Editing an antibody Fv against a bacterial SRPBCC domain-containing protein

The target is an SRPBCC domain-containing protein from bacteria: MFAAIATPKGLDAWWTMHSSGAAQTDAVWQLGFGPEYNWHATITICEPNRAIEWTLTDAMEDWLQTRVGFRLAEAEGVTTVEFYHRGWAEPSKHFCISSYCWATYLRLLKRYVERGEVVSYTARDEA

The starting Fv, numbered sequentially along each chain: VH: EVQLVQSGAEVKKPGASVKVSCKASGYTFTNFYIHWVRQAPGQGLEWMGRILKGNSNTNYAQKFQGRVTMTRDTSISTAYMELSRLRSDDTAVYYCARGNLQYWGQGTLVTVSS VL: QSVLTQPPSVSEAPRQRVTISCSGSSSNIGGVSVHWYQQLPGKAPKLLIYYNDEQAAGVSDRFSGSKSGTSASLAISGLQSEDEADYYCAAQDYKTYSIVFGGGTKLTVL

Backbone model:
Amino acid sequence: MFAAIATPKGLDAWWTMHSSGAAQTDAVWQLGFGPEYNWHATITICEPNRAIEWTLTDAMEDWLQTRVGFRLAEAEGVTTVEFYHRGWAEPSKHFCISSYCWATYLRLLKRYVERGEVVSYTARDEA
Amino acid sequence: EVQLVQSGAEVKKPGASVKVSCKASGYTFTNFYIHWVRQAPGQGLEWMGRILKGNSNTNYAQKFQGRVTMTRDTSISTAYMELSRLRSDDTAVYYCARGNLQYWGQGTLVTVSS
Amino acid sequence: QSVLTQPPSVSEAPRQRVTISCSGSSSNIGGVSVHWYQQLPGKAPKLLIYYNDEQAAGVSDRFSGSKSGTSASLAISGLQSEDEADYYCAAQDYKTYSIVFGGGTKLTVL
């Protein structure tokens, strides 16, 4: 699970088209979503196998300085994955659309981690 | 389709300023950076800076800091690049480009001569 | 001042293959993705390759990109006279968001 959310190969399997970076606090990441979207984020939390958080430093305006993160907890052979995207200035229309998109991508993450399925980038947005 | 249409060629004297416009088509114009890249005759490409929305979302190349101002007027889908205190070595074709340099304008030749 | 180094020119016969190199350092190509642009005479640049090896829309599969360590390459197979152009690599500095271009490579098809 942690590799799927904390490595470029992992993110590229369910979320980004292309990414680069290291899972280290203060590391800068490239988050690419196609030829027009080359965003950047800084790792603000990294606890190996337990938590990772990006702060968006270069993105569309309402994503700037928002935080995307995961926390993992394991109990009785079950891993619980908590996801959040916090720090929005207001609950805009784009906030609602992004929340819907996250549900779709998190399902792709589950398919990747549990079955090794990689849906091609262009097919991921089937909504 | 995405199109970027720039203002026409300009001839300026040293010490003057120039303001080049770049009109973008497309519904999501404000969601993309507009970059400015110049090319002197016979030379390579040189990035000048970018703007997302208003002056608070700009990044300028250090070489142009203090001489360049990038702005946008969202009501007419137009970005602007103004370069002040012009010198003869500012003679170049100035391009605007959208996104991560995927769509480019046709270029605007600015000639600085006395 | 380019920190990305390209050969000033390359040439090759029609239908052959040519490669164009782009050399950098661990602080640029080593840590970021590389994009490639074609500029035909008198025209604006056109995106060919992004994210090291992804072809832009409408770009022939004769164009391919690769990256290894601090170096990147653009390969053009099946050379045609219309491929005569200047080719630029580019990388973005994540701290300043500045884009750095290589010096450009002029391709001549013999």

All structures and outcomes here are computed, so the verdicts reflect predicted interface scores, not measured affinities.

1. The first round makes heavy-chain Y33D + light-chain Y51H. Y33 hydrogen-bonds to target D58, while Y51 lies against target M17, H18, G32 and G34 and hydrogen-bonds to the target backbone at F33, G34 and Y37. The variant is inferior by the score, so the start remains the working design. No reliable pose emerges, perhaps because the shorter side chains cannot reach the tyrosines' partners.

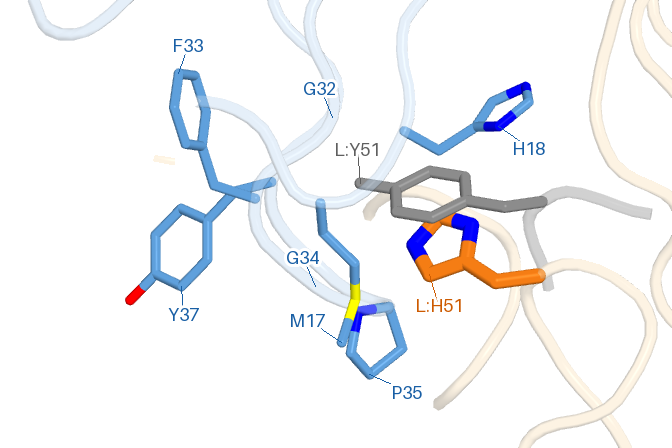
Light-chain Y51H, with the old side chain gray and the new one orange, beside target M17, H18, F33, G34 and Y37 in blue. Dashes in these pictures mark polar contacts in a single prediction; some don't hold up in repeat predictions, and the text doesn't count them.

2. Heavy-chain L52I + Q102L changes a leucine resting on target M60 and E61 and a glutamine resting on target P35 and E36. By the score, the pair is inferior. Its placement on the target is uncertain, leaving no contacts to explain why.

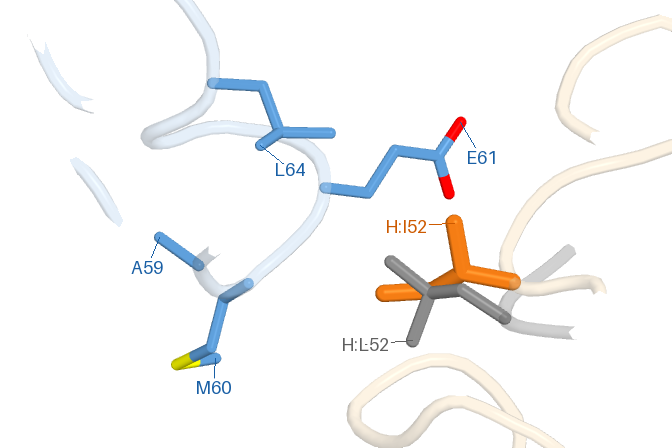
Heavy-chain L52I near target M60 and E61.

3. This round combines heavy-chain F32Y with light-chain S33D + E54R + Y97P. On the target, F32 touches E36 and Y37, S33 meets H18 and Q30, E54 touches M17, and Y97 meets H40, T57 and D58. The result is inferior by the score and has no dependable pose. Proline may distort its loop, but no edit can be singled out.

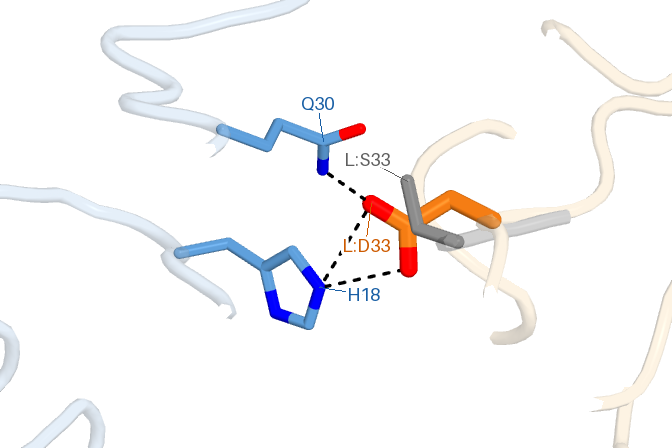
Light-chain S33D beside target H18 and Q30.

4. Heavy-chain R50E + light-chain Y50M replaces an arginine salt-bridged to target D58 and a tyrosine covering target M17, G34 and P35. This proves inferior by the score. The pose is unresolved, though putting an acid opposite D58 plausibly turns attraction into repulsion.

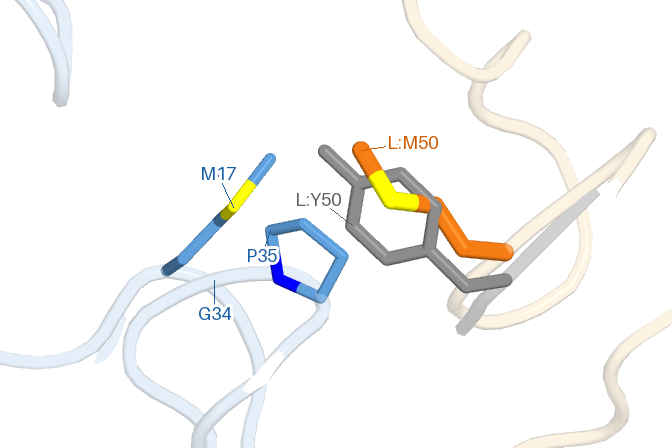
Light-chain Y50M, overlaid on the earlier pose, with target M17, G34 and P35.

5. In heavy-chain N100G + light-chain V32F, the old asparagine touches target N38 and the valine has no consistent partner. The variant is superior by the score and becomes the working design. Light-chain F32 spreads across target V28, Q30 and H40, while heavy-chain G100 makes a backbone-to-backbone hydrogen bond with target P35. Heavy-chain N57 also reaches target E61, although light-chain Q92, Y94 and Y97 give up some contacts. The ring probably fills space that valine cannot, but either edit could drive the gain.

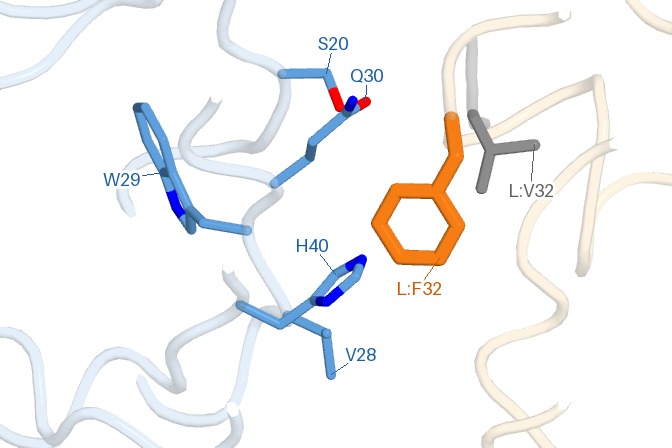
Light-chain V32F with target V28, Q30 and H40.

6. Next comes heavy-chain F29L + N31V + G100F. F29 grazes target Y37, N31 rests on target M60, and G100 bonds to the backbone of target P35. The score is essentially unchanged, and the working design stays. F100 leans on target N38, while L29 and V31 only brush target I97 and M60, respectively. Heavy-chain T30 picks up M60 and heavy-chain K53 forms a salt bridge with target E61, so gains and losses may cancel.

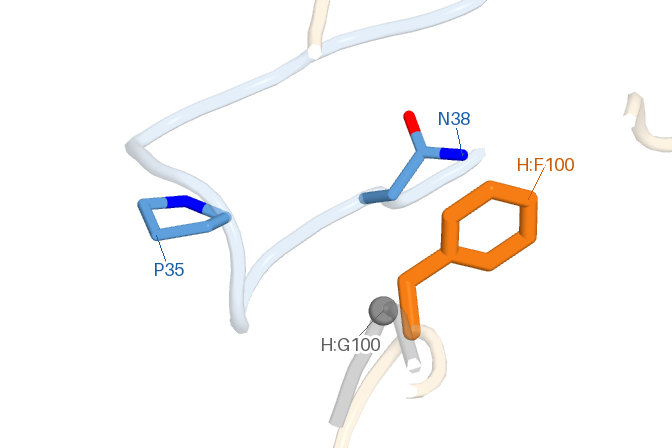
Heavy-chain G100F near target P35 and N38.

7. Heavy-chain T30D joins light-chain F32M + S33T. T30 has no steady partner, F32 covers target V28, Q30 and H40, and S33 touches target H18 and hydrogen-bonds to Q30. The combination is far inferior by the score, with no trustworthy pose. Losing the flat ring or crowding the serine's site could be responsible.

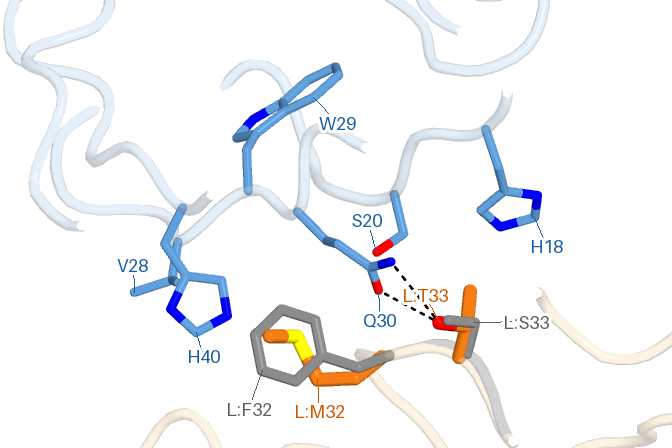
Light-chain F32M + S33T with target H18, V28, Q30 and H40.

8. Heavy-chain T30F + N31M comes with light-chain F32Y + S33L. Again T30 is unengaged and N31 touches target M60, while F32 and S33 meet the target around Q30. By the score, this variant is far inferior. It cannot be placed reliably. Leucine lacks the hydroxyl that serine offers Q30, which is one possible cause among several.

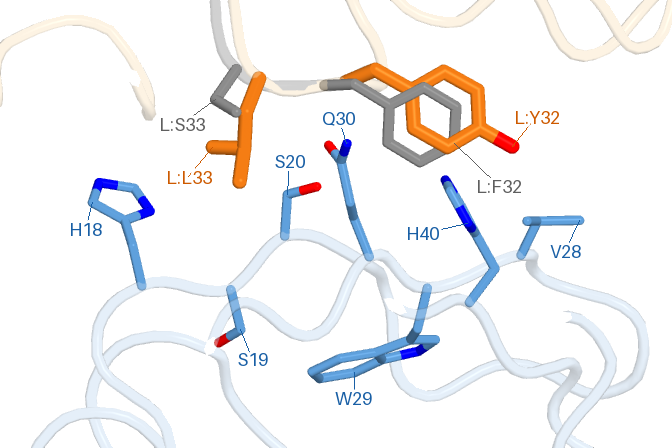
Light-chain F32Y + S33L beside target H18, V28, Q30 and H40.

9. Heavy-chain F29S + N57D + G100H alters residues that respectively graze target Y37, touch target E61 and bond to target P35. The outcome is far inferior by the score, and no clear pose forms. Aspartate may repel E61, or losing phenylalanine's bulk may loosen its loop.

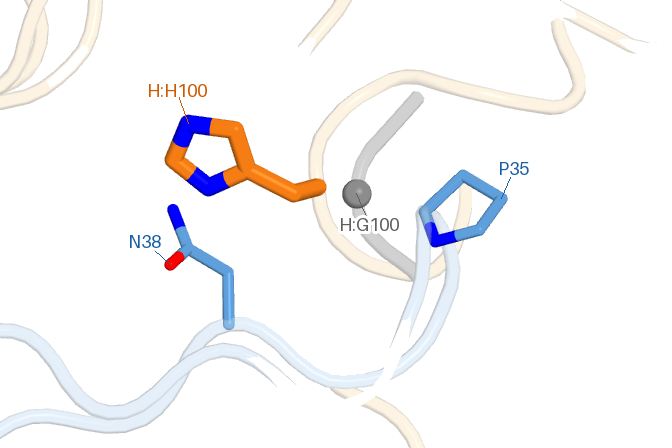
Heavy-chain G100H near target P35 and N38.

10. Heavy-chain R98S accompanies light-chain G31E + Y50A + Q92R. R98 forms a salt bridge with target E36, G31 bonds through its backbone to target S20, Y50 covers target M17 and P35, and Q92 touches target H40. This set is far inferior by the score. With the pose uncertain, a reasonable guess is that too many supports disappear together.

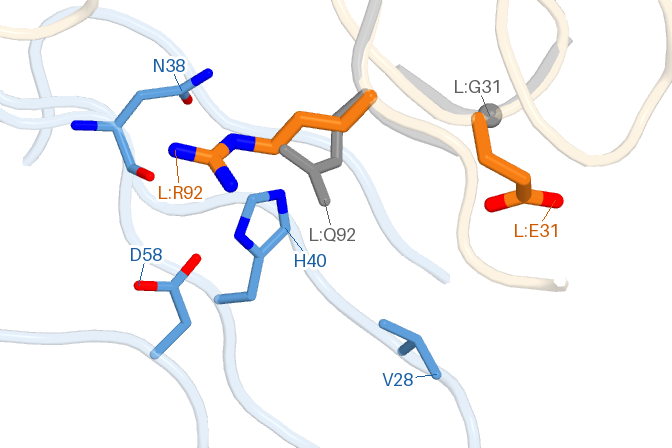
Light-chain Q92R + G31E, overlaid on the earlier pose, with target V28, N38, H40 and D58.

11. Light-chain Y51I alone replaces the tyrosine that lies against target M17 and H18 and bonds to the target backbone at F33, G34 and Y37. The edit is far inferior by the score and yields no credible pose. Isoleucine has neither ring nor hydroxyl, suggesting that hydrophobic bulk is not enough here.

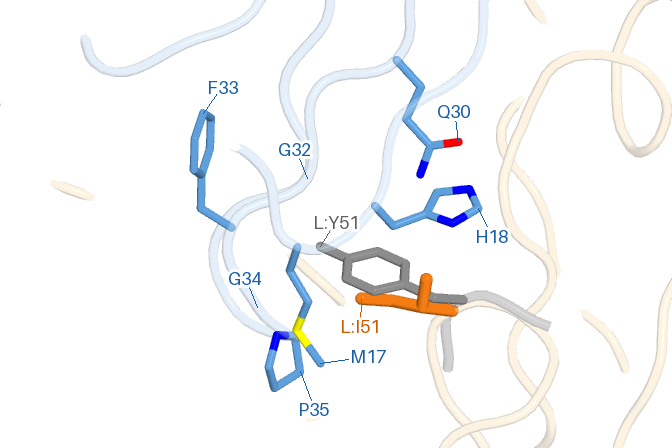
Light-chain Y51I, overlaid on the earlier pose, with target M17, H18, F33 and G34.

12. This round pairs heavy-chain L52F + G99E with light-chain F32A + S33G. L52 rests on target M60 and E61, G99 skims target P35 and E36, and F32 and S33 hold the patch around target Q30. The variant comes out far inferior by the score. No pose is dependable, but stripping the light-chain side chains and adding an acid near E36 are both plausible costs.

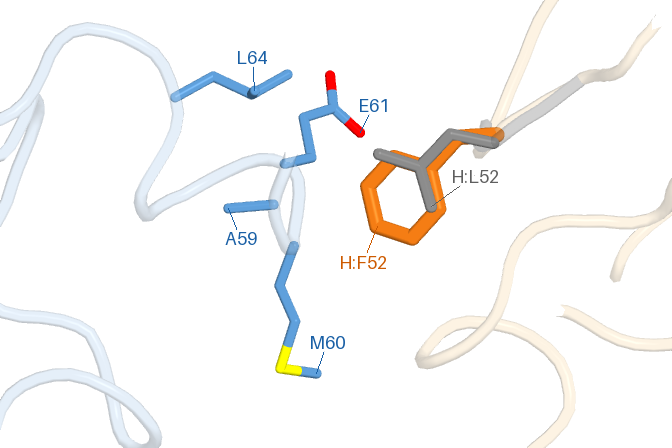
Heavy-chain L52F, overlaid on the earlier pose, with target M60 and E61.

13. Heavy-chain Q102V changes a glutamine that now touches only target P35. It is superior by the score and enters the working design. Valine sits against both P35 and E36 of the target, although heavy-chain N57 leaves target E61 and heavy-chain G100 loses its backbone bond. A compact nonpolar side chain seems to fit well against this proline-containing loop.

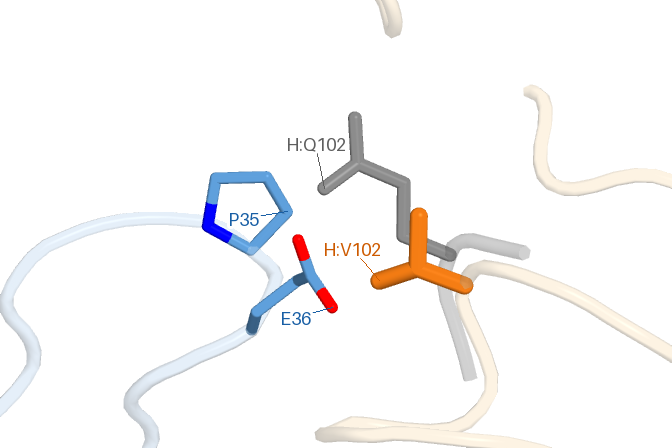
Heavy-chain Q102V beside target P35 and E36.

14. Heavy-chain F32Y + R98W + G100N arrives with light-chain E54Q. F32 touches target E36 and Y37, R98 is salt-bridged to E36, G100 skims target P35 and E36, and E54 touches target M17. The score rates the set superior, and all four edits carry forward. Y32 hydrogen-bonds to the backbone of target N38 and extends to target W39, A59 and M60. W98 covers target E36 and Y37, while the restored N100 bonds backbone to backbone with E36 and touches N38. Q54 keeps M17, and heavy-chain N57 gains a hydrogen bond to target E61. Broader packing and new hydrogen bonds apparently outweigh the lost salt bridge, though the credit cannot be divided.

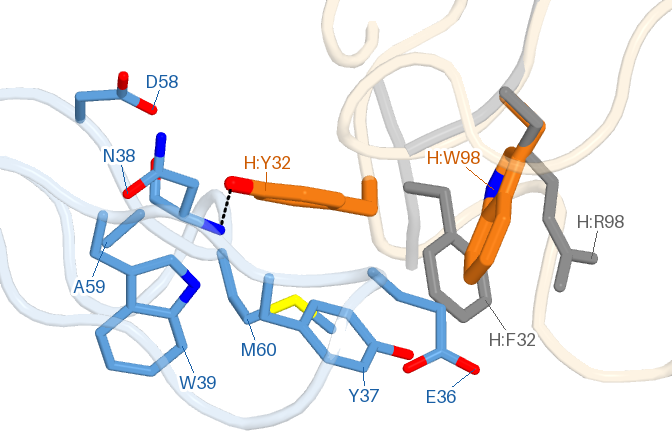
Heavy-chain F32Y + R98W with target E36, Y37, N38, W39 and M60.

15. Heavy-chain V102S + Y103W is tried with light-chain Y50N. V102 sits on target P35 and E36, Y103 brushes E36, and Y50 covers target M17 and P35. Against the working design, this is far inferior by the score. The pose is unsettled, possibly because small polar side chains leave the nonpolar surfaces of M17 and P35 uncovered.

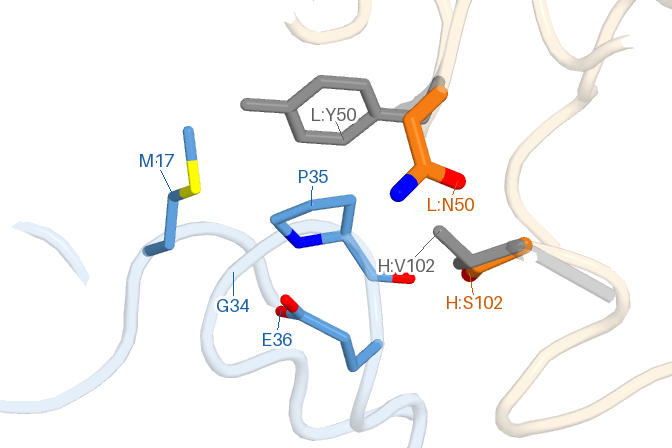
Light-chain Y50N + heavy-chain V102S, overlaid on the earlier pose, with target M17, P35 and E36.

16. Heavy-chain N55S joins light-chain G31A + Y94V. Of the old residues, only G31 has a steady contact, its backbone bond to target S20. Superior by the score, the variant becomes the working design. A31 keeps that bond, S55 stays unengaged, and V94 reaches target V28, as does light-chain Y97. Light-chain Q92 trades packing for hydrogen bonds to target N38 and H40, while heavy-chain N57 loses its bond to target E61. The smaller valine may let its loop settle closer, but its effect is not isolated.

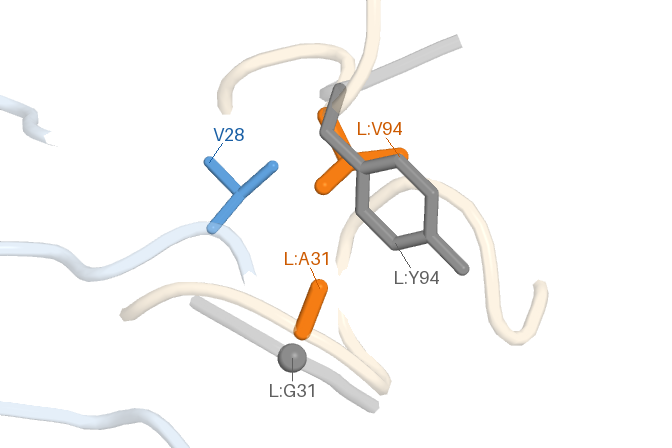
Light-chain G31A + Y94V with target V28.

17. Light-chain Y51L replaces the tyrosine that touches target M17, H18, G32 and G34 and bonds to the nearby backbone. The edit is inferior by the score and is dropped. Leucine keeps M17 and H18 but loses the glycine contacts and hydrogen bonds. Several contacts elsewhere also slip, though heavy-chain Y33 gains packing against target D58. As with isoleucine, the likely deficit is tyrosine's reach and hydroxyl.

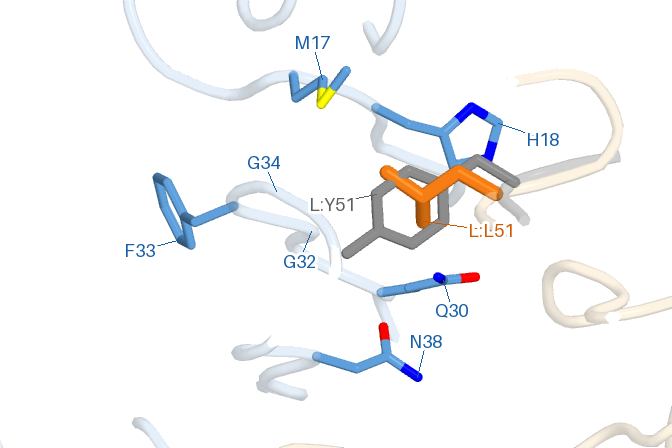
Light-chain Y51L with target M17, H18, G32, F33 and G34.

The best design carries the edits of rounds 5, 13, 14 and 16, with heavy-chain N100 back as it began. It is far superior to the start by the score, and its interface is predicted with confidence.

Its sequence is: VH: EVQLVQSGAEVKKPGASVKVSCKASGYTFTNYYIHWVRQAPGQGLEWMGRILKGSSNTNYAQKFQGRVTMTRDTSISTAYMELSRLRSDDTAVYYCAWGNLVYWGQGTLVTVSS VL: QSVLTQPPSVSEAPRQRVTISCSGSSSNIGAFSVHWYQQLPGKAPKLLIYYNDQQAAGVSDRFSGSKSGTSASLAISGLQSEDEADYYCAAQDVKTYSIVFGGGTKLTVL

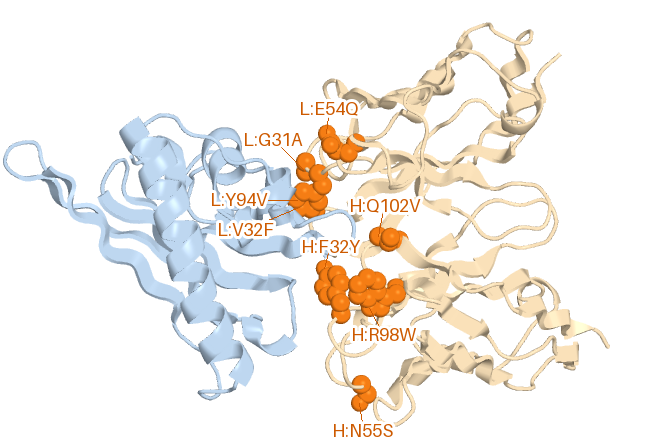
The whole final complex, with the target pale blue, the binder pale orange and side chains that differ from the start as orange spheres.

The predictions favor a binder that surrounds the target's G32 to W39 stretch with aromatic rings and hydrogen-bonds to its backbone. The clearest preferences, from single edits, are tyrosine at light-chain 51 and valine over glutamine at heavy-chain 102. Grouped edits support heavy-chain Y32 and W98 around target Y37, and light-chain Y50 over target M17 and P35. Heavy-chain 100 appears more tolerant, with asparagine and glycine each occurring in superior designs.

Around target V28, Q30 and H40, the favored light chain offers a ring at F32, a small hydrogen-bonding side chain at S33, a polar amide at Q92, and packing from V94 and Y97. Target D58 is met by a hydroxyl from heavy-chain Y33 and a positive charge from heavy-chain R50.

The predictions disfavor leucine or isoleucine at light-chain 51. Less certainly, since these edits come in groups, they also disfavor new acids facing target E36, D58 or E61, and replacing light-chain F32, S33 or Y50.